A phenylalanine on a loop marks one end of this site on a flavodoxin-like domain-containing protein from Deinococcus, where the edge of a β-strand runs between helices. The structures and binding effects described here were computed, so they are plausible estimates and not measurements.

Target sequence: MTSRALLLFSSARGQTRRVCRVLAAPHAALDLIELTPEPPRYSGGHDVVIFASPTYGQGELHHVWTTHLPQLIQSFGAAPPTQGGLLVLGDRRYHGHTFAGAVNAFHRHLRGTPLAPLLGRICVVDPRENPAWQQHASAWLDVILQEGSGGPYDDADHHH

Starting minibinder, 94 residues: SKTIKLNVIVDGEGEIEGISVLVPPDKPEYGLEALLVMEEFQIDAVLKEMKEDGETKTLTRDNIKVTLKAKAYEVNGETKYNVNVKVEISDSSQ

Co-folded model of the target and the binder:
Amino acid sequence: MTSRALLLFSSARGQTRRVCRVLAAPHAALDLIELTPEPPRYSGGHDVVIFASPTYGQGELHHVWTTHLPQLIQSFGAAPPTQGGLLVLGDRRYHGHTFAGAVNAFHRHLRGTPLAPLLGRICVVDPRENPAWQQHASAWLDVILQEGSGGPYDDADHHH
Amino acid sequence: SKTIKLNVIVDGEGEIEGISVLVPPDKPEYGLEALLVMEEFQIDAVLKEMKEDGETKTLTRDNIKVTLKAKAYEVNGETKYNVNVKVEISDSSQ
């Protein structure tokens, strides 16, 4: 098989789950796993890793992330992803003017770890009732998946 | 100096529906930096005033320049805007 990709998400009210299912549907090689309070079954081994989470008030992470991130970071240590991203969902009207909420929290936990590649690739969506978020987030995801699969990317010394 | 480009999708009421940043993996700090600059410049308020196709705004504070360029499009009869945002951070040599 070709490269493996993981979309790992948490969802409080089901909105992130719905968004992740919509985004993952056209990608048979993308594993979709929900992070829950149960101990993780994940053992690592994906070339591309994307974390998706709702936005919380002052940038807090849901307990499911803070409980499981140390184990996830350890699991990726032997074969870390080469590409990744953060997908953050929220209703900007209720969270004031902050764009950095959950993203800042993920930076604090992932910086300097094997999961640092996720930190430079950020998509924030408000998935209310229209499809513009879907086109926006899908385009973002497609770029990341193409980079991780060895698609049109050439290394720095490639000559044709 | 550094330049960070991102895209913002804005609905017809001026509310942000999406933000995306795609930077090289060896520059992970650029993603968070771009979002923090948007908060510092209160870009959500600026975007509420950008309601014309092709509208451009430039904001400057200290060593940071933010250029916004809006392009209107239609989704199911609703007008939305794809706003190209360029964040330029120069060295503090001024």

The binder's second strand and adjoining loop paired with the target's backbone from Gly120 to Asp126, while its first helix lay against target Val103, Asn104 and His107. Each round altered the incumbent, the best design so far, and substitutions were carried forward only when the variant replaced it.

## Round 1: Pro25→Lys + Gly31→Ala

Binder Pro25, in a loop, grazed target Thr82, Gln83 and Arg121, while Gly31 in the first helix hardly reached target Leu119 and Ile122. The pair came out far ahead in the prediction and became the incumbent. Ala31 packed against target Gly120 and Ile122, and Lys25 came just within reach of target Glu147. A methyl group probably filled a small gap and steadied the helix, while lysine may have added charge attraction, but their contributions were not separated.

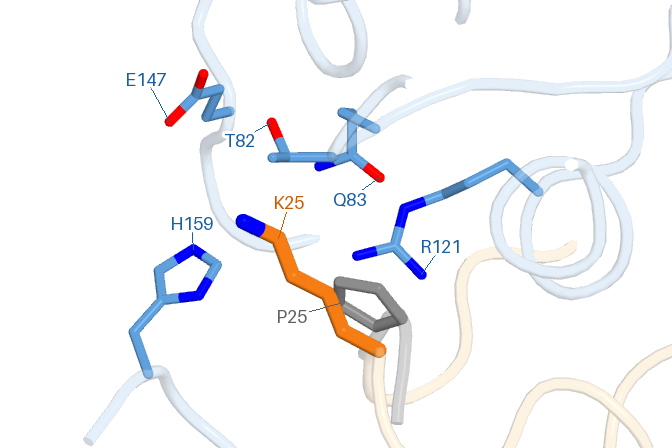
Pro25→Lys, with the old side chain in gray, the new in orange, and target residues including Thr82, Gln83, Arg121 and Glu147 in blue. Only one of the repeated predictions is pictured each time, with dashes for its possible hydrogen bonds; the text goes by what most predictions agree on, which may be fewer bonds.

## Round 2: Val23→Met + Leu32→Ala

Binder Val23, just past the second strand, hydrogen-bonded through its backbone to target Gly120 and Arg121; Leu32 in the first helix rested on target Asn104 and His107. Predicted affinity was much lower. Met23 preserved valine's contacts, but Ala32 reached only His107, and binder Glu39 lost contacts with the target's Thr98–Ala100 loop. Shortening the leucine was the likelier cause.

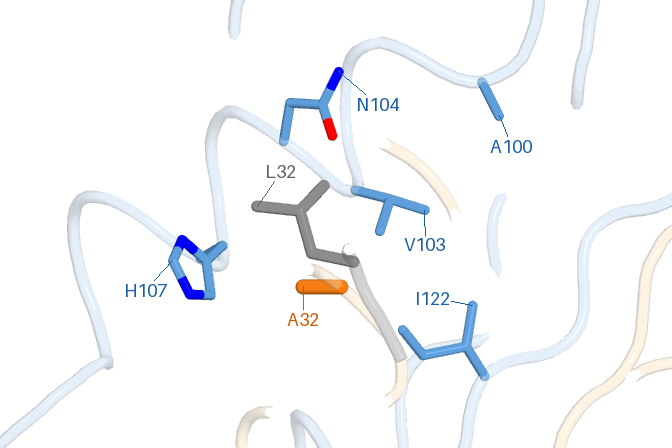
Leu32→Ala beside target Val103, Asn104 and His107.

## Round 3: Leu22→Phe + Leu35→Ile

On the binder's second strand, Leu22 lay against target Arg121, Trp140 and Val143; on its first helix, Leu35 touched target Ala100, Val103 and Ile122. The prediction was essentially unchanged, and the incumbent stayed. Phe22 added target Ile144, whereas Ile35 kept only Ile122 and binder Glu39 again lost loop contacts. A gain and a loss may have cancelled.

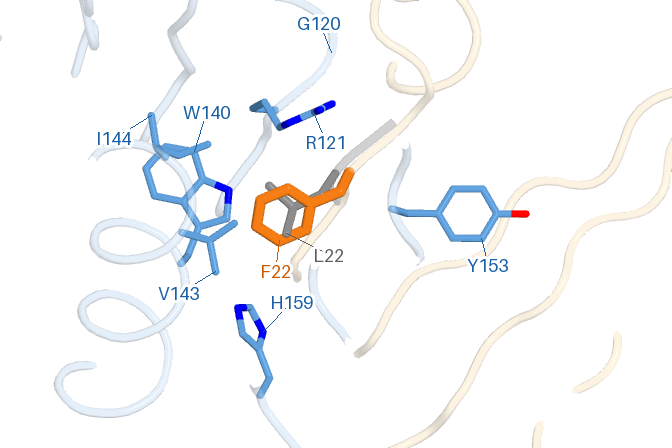
Leu22→Phe among target Arg121, Trp140, Val143 and Ile144.

## Round 4: Leu22→Thr + Asp44→Glu

Binder Leu22 covered the patch around target Trp140, and Asp44 in the second helix hydrogen-bonded to target His97 and touched Phe99. This variant underperformed in silico. Thr22 hydrogen-bonded to target Arg121 but left Trp140 and Val143, while Glu44 traded its contacts for a salt bridge to target Arg92. The new polar links apparently did not repay the lost packing.

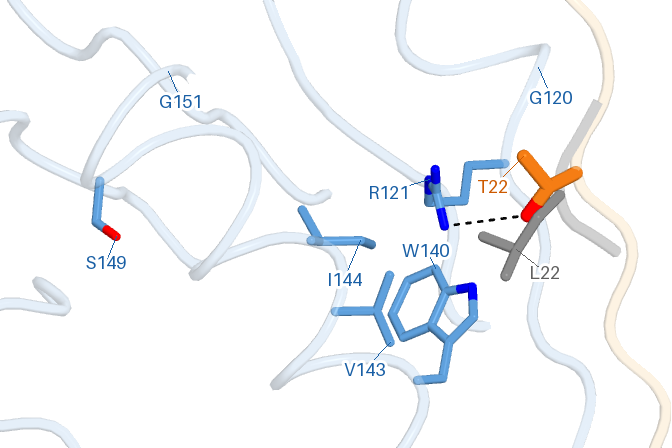
Leu22→Thr near target Arg121, Trp140 and Val143.

## Round 5: Leu32→Tyr

Binder Leu32, seated on target Asn104 and His107, was changed alone. Tyrosine was predicted to impair binding severely. It retained both neighbours and even hydrogen-bonded to Asn104, but binder Glu39 lost contacts with target Thr98 and Phe99. The bulky ring may have shifted the helix, costing more than the added bond returned.

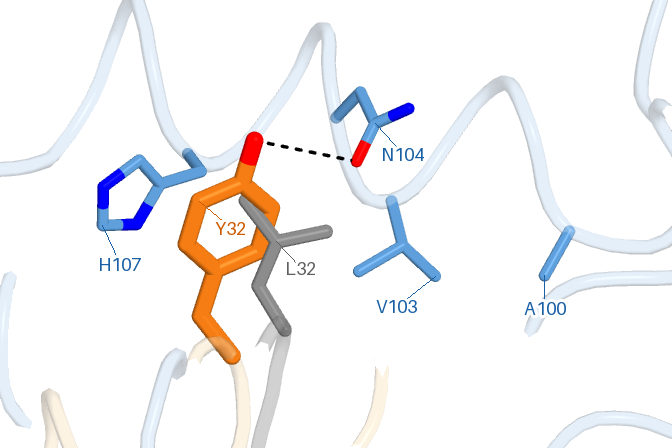
Leu32→Tyr with target Ala100, Val103, Asn104 and His107.

## Round 6: Lys5→Ser + Lys25→Pro

Lys5 on the binder's first strand had no lasting target contact, and Lys25 brushed target Thr82, Gln83, Arg121 and Glu147. The pair came out behind in the prediction. Ser5 also stayed off the target, and the restored proline no longer approached Thr82 or Glu147. This suggested some value in Lys25, although an effect of Ser5 on the fold could not be excluded.

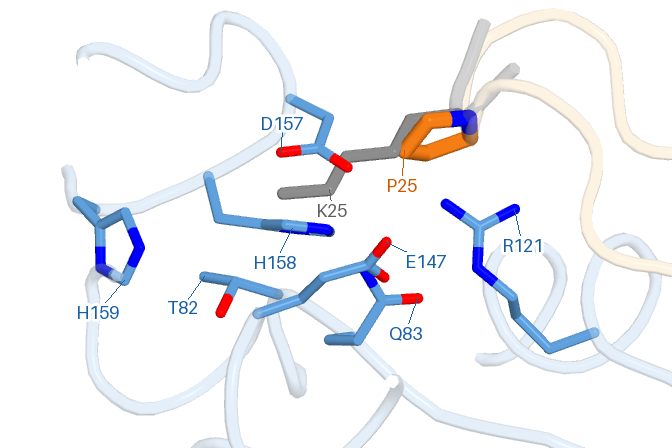
Lys25→Pro near target Thr82, Gln83, Arg121 and Glu147.

## Round 7: Leu22→Tyr + Lys69→Met

Binder Leu22 touched target Arg121, Trp140 and Val143, while Lys69 on the fourth strand had no regular target partner. Predicted affinity held about level, and neither substitution was kept. Tyr22 met the same residues as leucine, and Met69 remained outside the interface. The patch seemed to accept an aromatic ring without clearly preferring one.

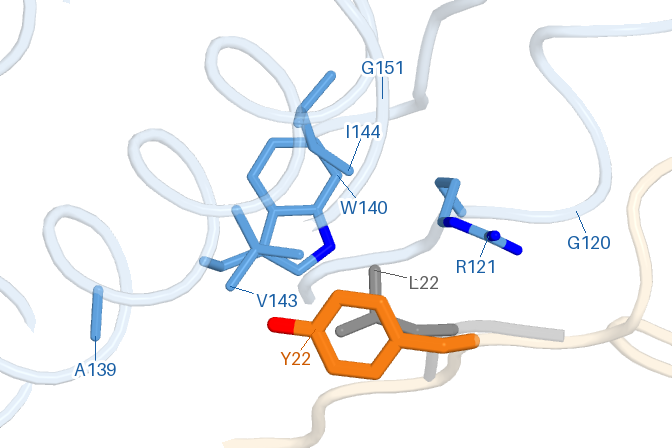
Leu22→Tyr beside target Arg121, Trp140 and Val143.

## Round 8: Ala31→Met

Binder Ala31 fitted against target Gly120 and Ile122. Methionine was predicted to destabilize the complex greatly. Its placement was too uncertain for contacts to be described. Plausibly, the space between the binder's helix and the target's backbone could hold a methyl group but not a long side chain.

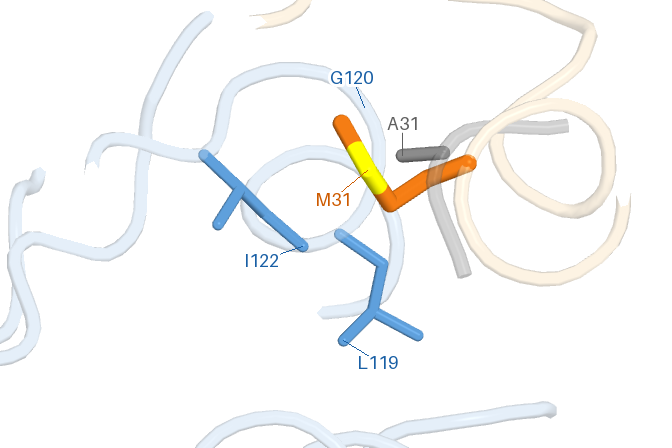
Ala31→Met with target Leu119, Gly120 and Ile122.

## Round 9: Glu39→Met

From the binder's first helix, Glu39 leaned on target Thr98 and Phe99 and hydrogen-bonded to the backbone of Phe99 and Ala100. Predicted affinity was lower with methionine. Met39 only skimmed target His97, and binder Asp44 lost its hold on that histidine. A carboxylate can accept hydrogen bonds from backbone amides at the start of a helix, a role methionine presumably could not fill.

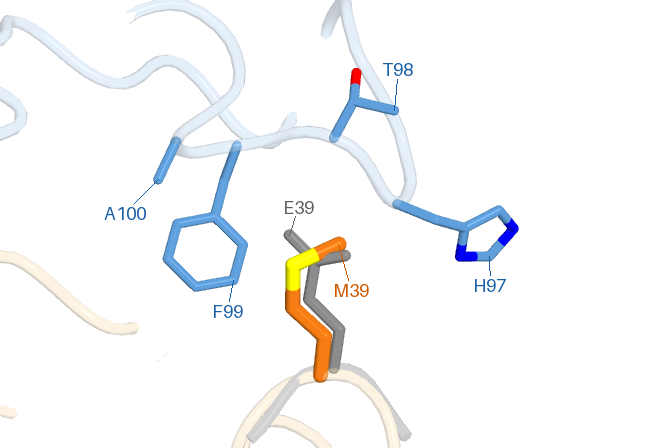
Glu39→Met beside target His97, Thr98, Phe99 and Ala100.

## Round 10: Leu32→Thr

Threonine replaced the binder leucine that spanned target Asn104 and His107. The variant underperformed by a wide margin in silico. Thr32 hydrogen-bonded to His107 but lost Asn104, and binder Ile16 and Val21 came away from target Phe99 and Ile122, respectively. Being short and β-branched, threonine probably suited neither the surface nor the helix.

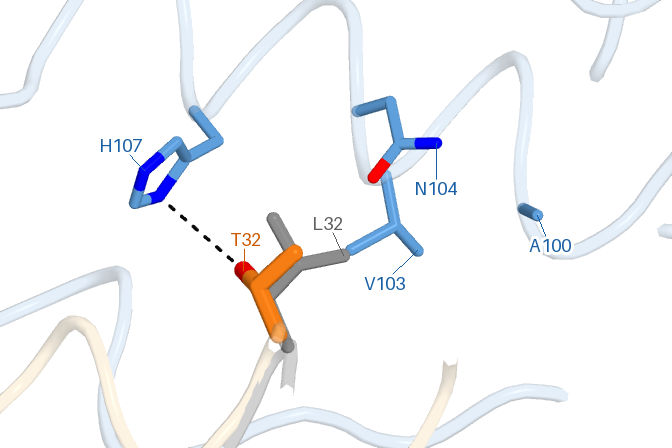
Leu32→Thr near target Val103, Asn104 and His107.

## Round 11: Ser20→Ala + Leu32→Lys

Ser20 on the binder's second strand lightly touched target Ile122, His136 and Trp140, and Leu32 still lay on target Asn104 and His107. Together the substitutions came out far behind in the prediction. Ala20 made a backbone hydrogen bond to His136, while Lys32 kept only His107. Placing a charge at a packed position was a plausible cause, though this round did not isolate it.

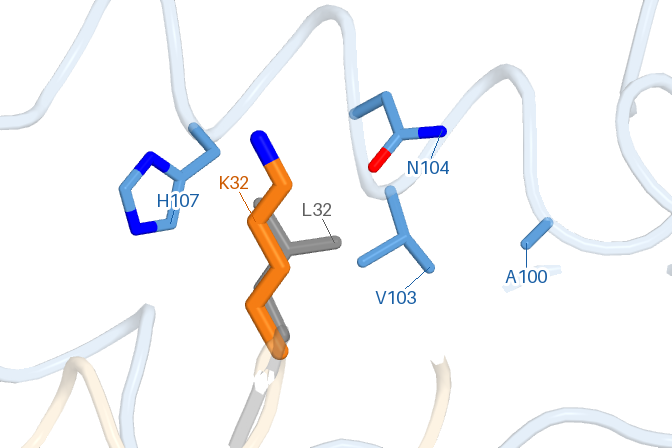
Leu32→Lys with target Val103, Asn104 and His107.

## Round 12: Gly18→Asp

Gly18, on the binder's pairing strand, made only glancing contact with target Val124, Val125 and His136. Aspartate was predicted to impair binding sharply. Yet it packed against target Trp133 and His136 and hydrogen-bonded to the latter, so the contacts did not explain the result. Partial burial of a charge, or strain in a backbone suited to glycine, might have been responsible.

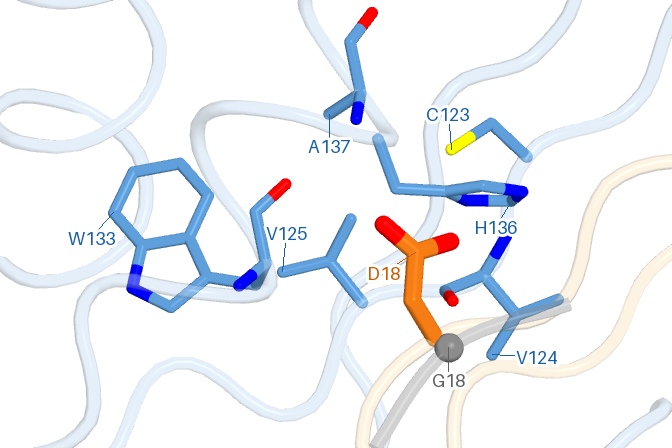
Gly18→Asp among target Val124, Val125, Trp133 and His136.

## Round 13: Leu22→Phe + Ala70→Leu

Binder Leu22 sat on target Arg121, Trp140 and Val143, and Ala70 on the fourth strand had no persistent target contact. This pair outperformed the incumbent in silico and replaced it. Phe22 kept the same partners and Leu70 gained none, leaving no obvious explanation at the interface. The ring may have covered the patch more fully, or Leu70 may have firmed up the binder's fold.

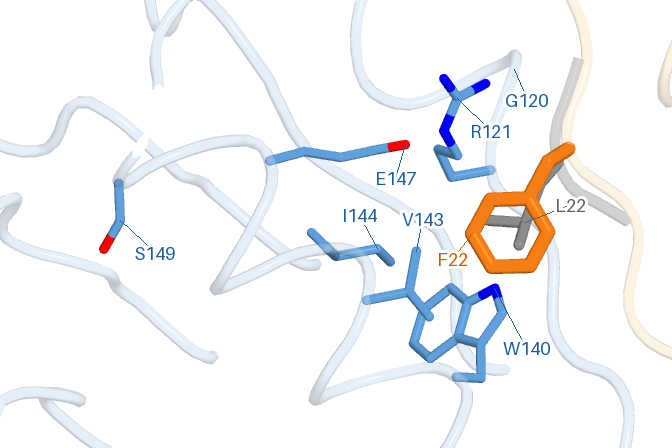
Leu22→Phe beside target Arg121, Trp140 and Val143.

## Round 14: Ala31→Pro + Leu32→Met

In the binder's first helix, Ala31 met target Gly120 and Ile122, and Leu32 met target Asn104 and His107. The double substitution was predicted to destabilize the complex markedly. Both positions kept their partners and Met32 added target Val103, but binder Met38 and Glu39 lost contacts around target Phe99. Proline, which lacks an amide hydrogen, may have distorted the helix, though methionine could have shared the blame.

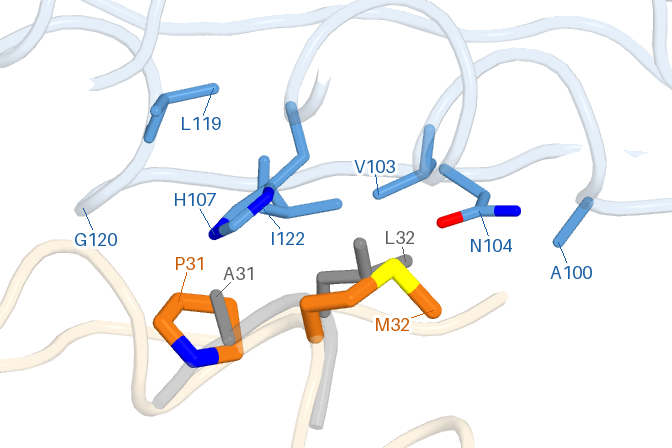
Ala31→Pro + Leu32→Met with target Val103, Asn104, His107, Gly120 and Ile122.

## Round 15: Leu32→Lys

Lysine, this time alone, replaced binder Leu32 against target Asn104 and His107. Predicted affinity was far lower. Lys32 touched only His107, and binder Met38, Glu39 and Asp44 lost packing along the target's His97–Phe99 loop. Lysine was thus enough to cause a large predicted loss, probably because its flexible, charged side chain seated the helix poorly.

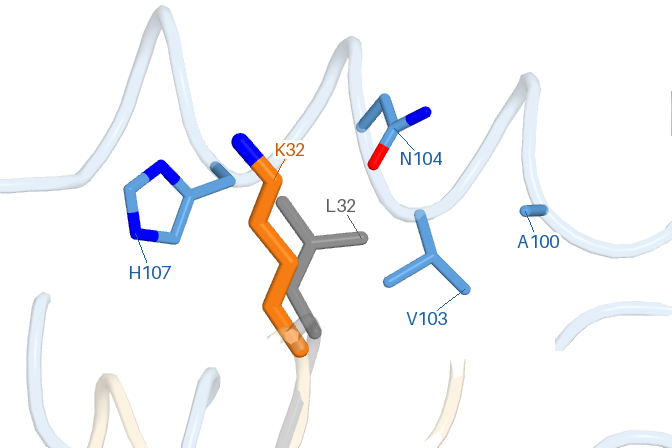
Leu32→Lys near target Ala100, Val103, Asn104 and His107.

## Round 16: Ile9→Leu

Ile9, on the binder's first strand, packed only against target His136. Leucine was predicted to improve binding and was kept. Leu9 reached target Ala132 and Trp133 as well as His136, and binder Asp11 regained a salt bridge to target Arg128 that had disappeared in round 1. Moving the branch point outward apparently let a side chain of equal size fit the target helix better.

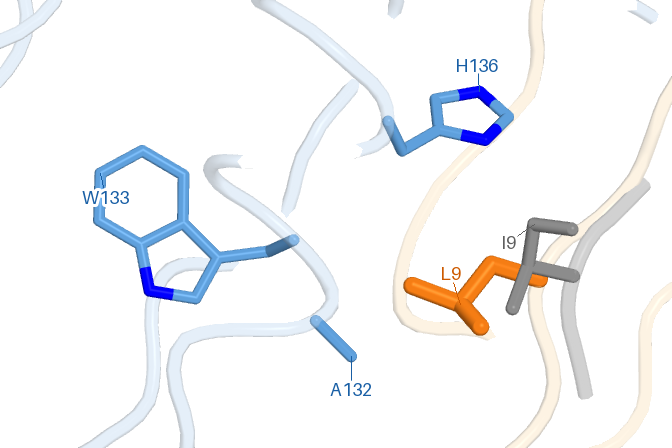
Ile9→Leu with target Ala132, Trp133 and His136.

## The resulting design

The best design, from round 16, carried Ile9→Leu + Leu22→Phe + Pro25→Lys + Gly31→Ala + Ala70→Leu. It came out far ahead of the start in the prediction, with a confidently modelled interface.

Final sequence: SKTIKLNVLVDGEGEIEGISVFVPKDKPEYALEALLVMEEFQIDAVLKEMKEDGETKTLTRDNIKVTLKLKAYEVNGETKYNVNVKVEISDSSQ

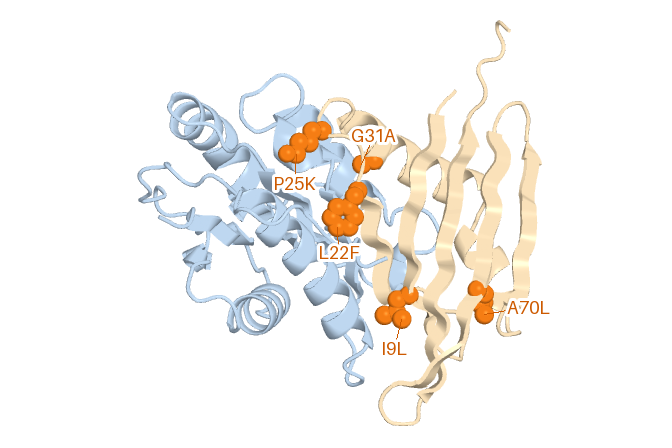
The whole final complex, with the target in pale blue, the binder in pale orange and side chains that differ from the start as orange spheres.

## What this target wants

The predictions favored a binder whose residues 17, 19, 21 and 23 paired through the backbone with target Asp126, Val124, Ile122 and Gly120, with nonpolar packing on both sides. On one side, they favored leucine at binder position 9, against target Ala132, Trp133 and His136, and a large hydrophobic residue at 22, over target Trp140 and Val143. On the other, they favored a binder helix with a small alanine at 31, leucine at 32 against target Asn104 and His107, and glutamate at 39 to bond with the backbone of target Phe99 and Ala100. Binder Lys25 and Leu70 arrived in favorable pairs, so their individual worth remained uncertain.

The predictions argued most consistently against replacing binder Leu32: tyrosine, threonine and lysine each fell far behind alone, as did pairs containing alanine or methionine. They also disfavored a long side chain at binder position 31, aspartate in place of Gly18, and loss of the carboxylate at 39. Across these models, a new hydrogen bond seemed to count for less than a side chain that fitted its space and left the neighbouring contacts intact.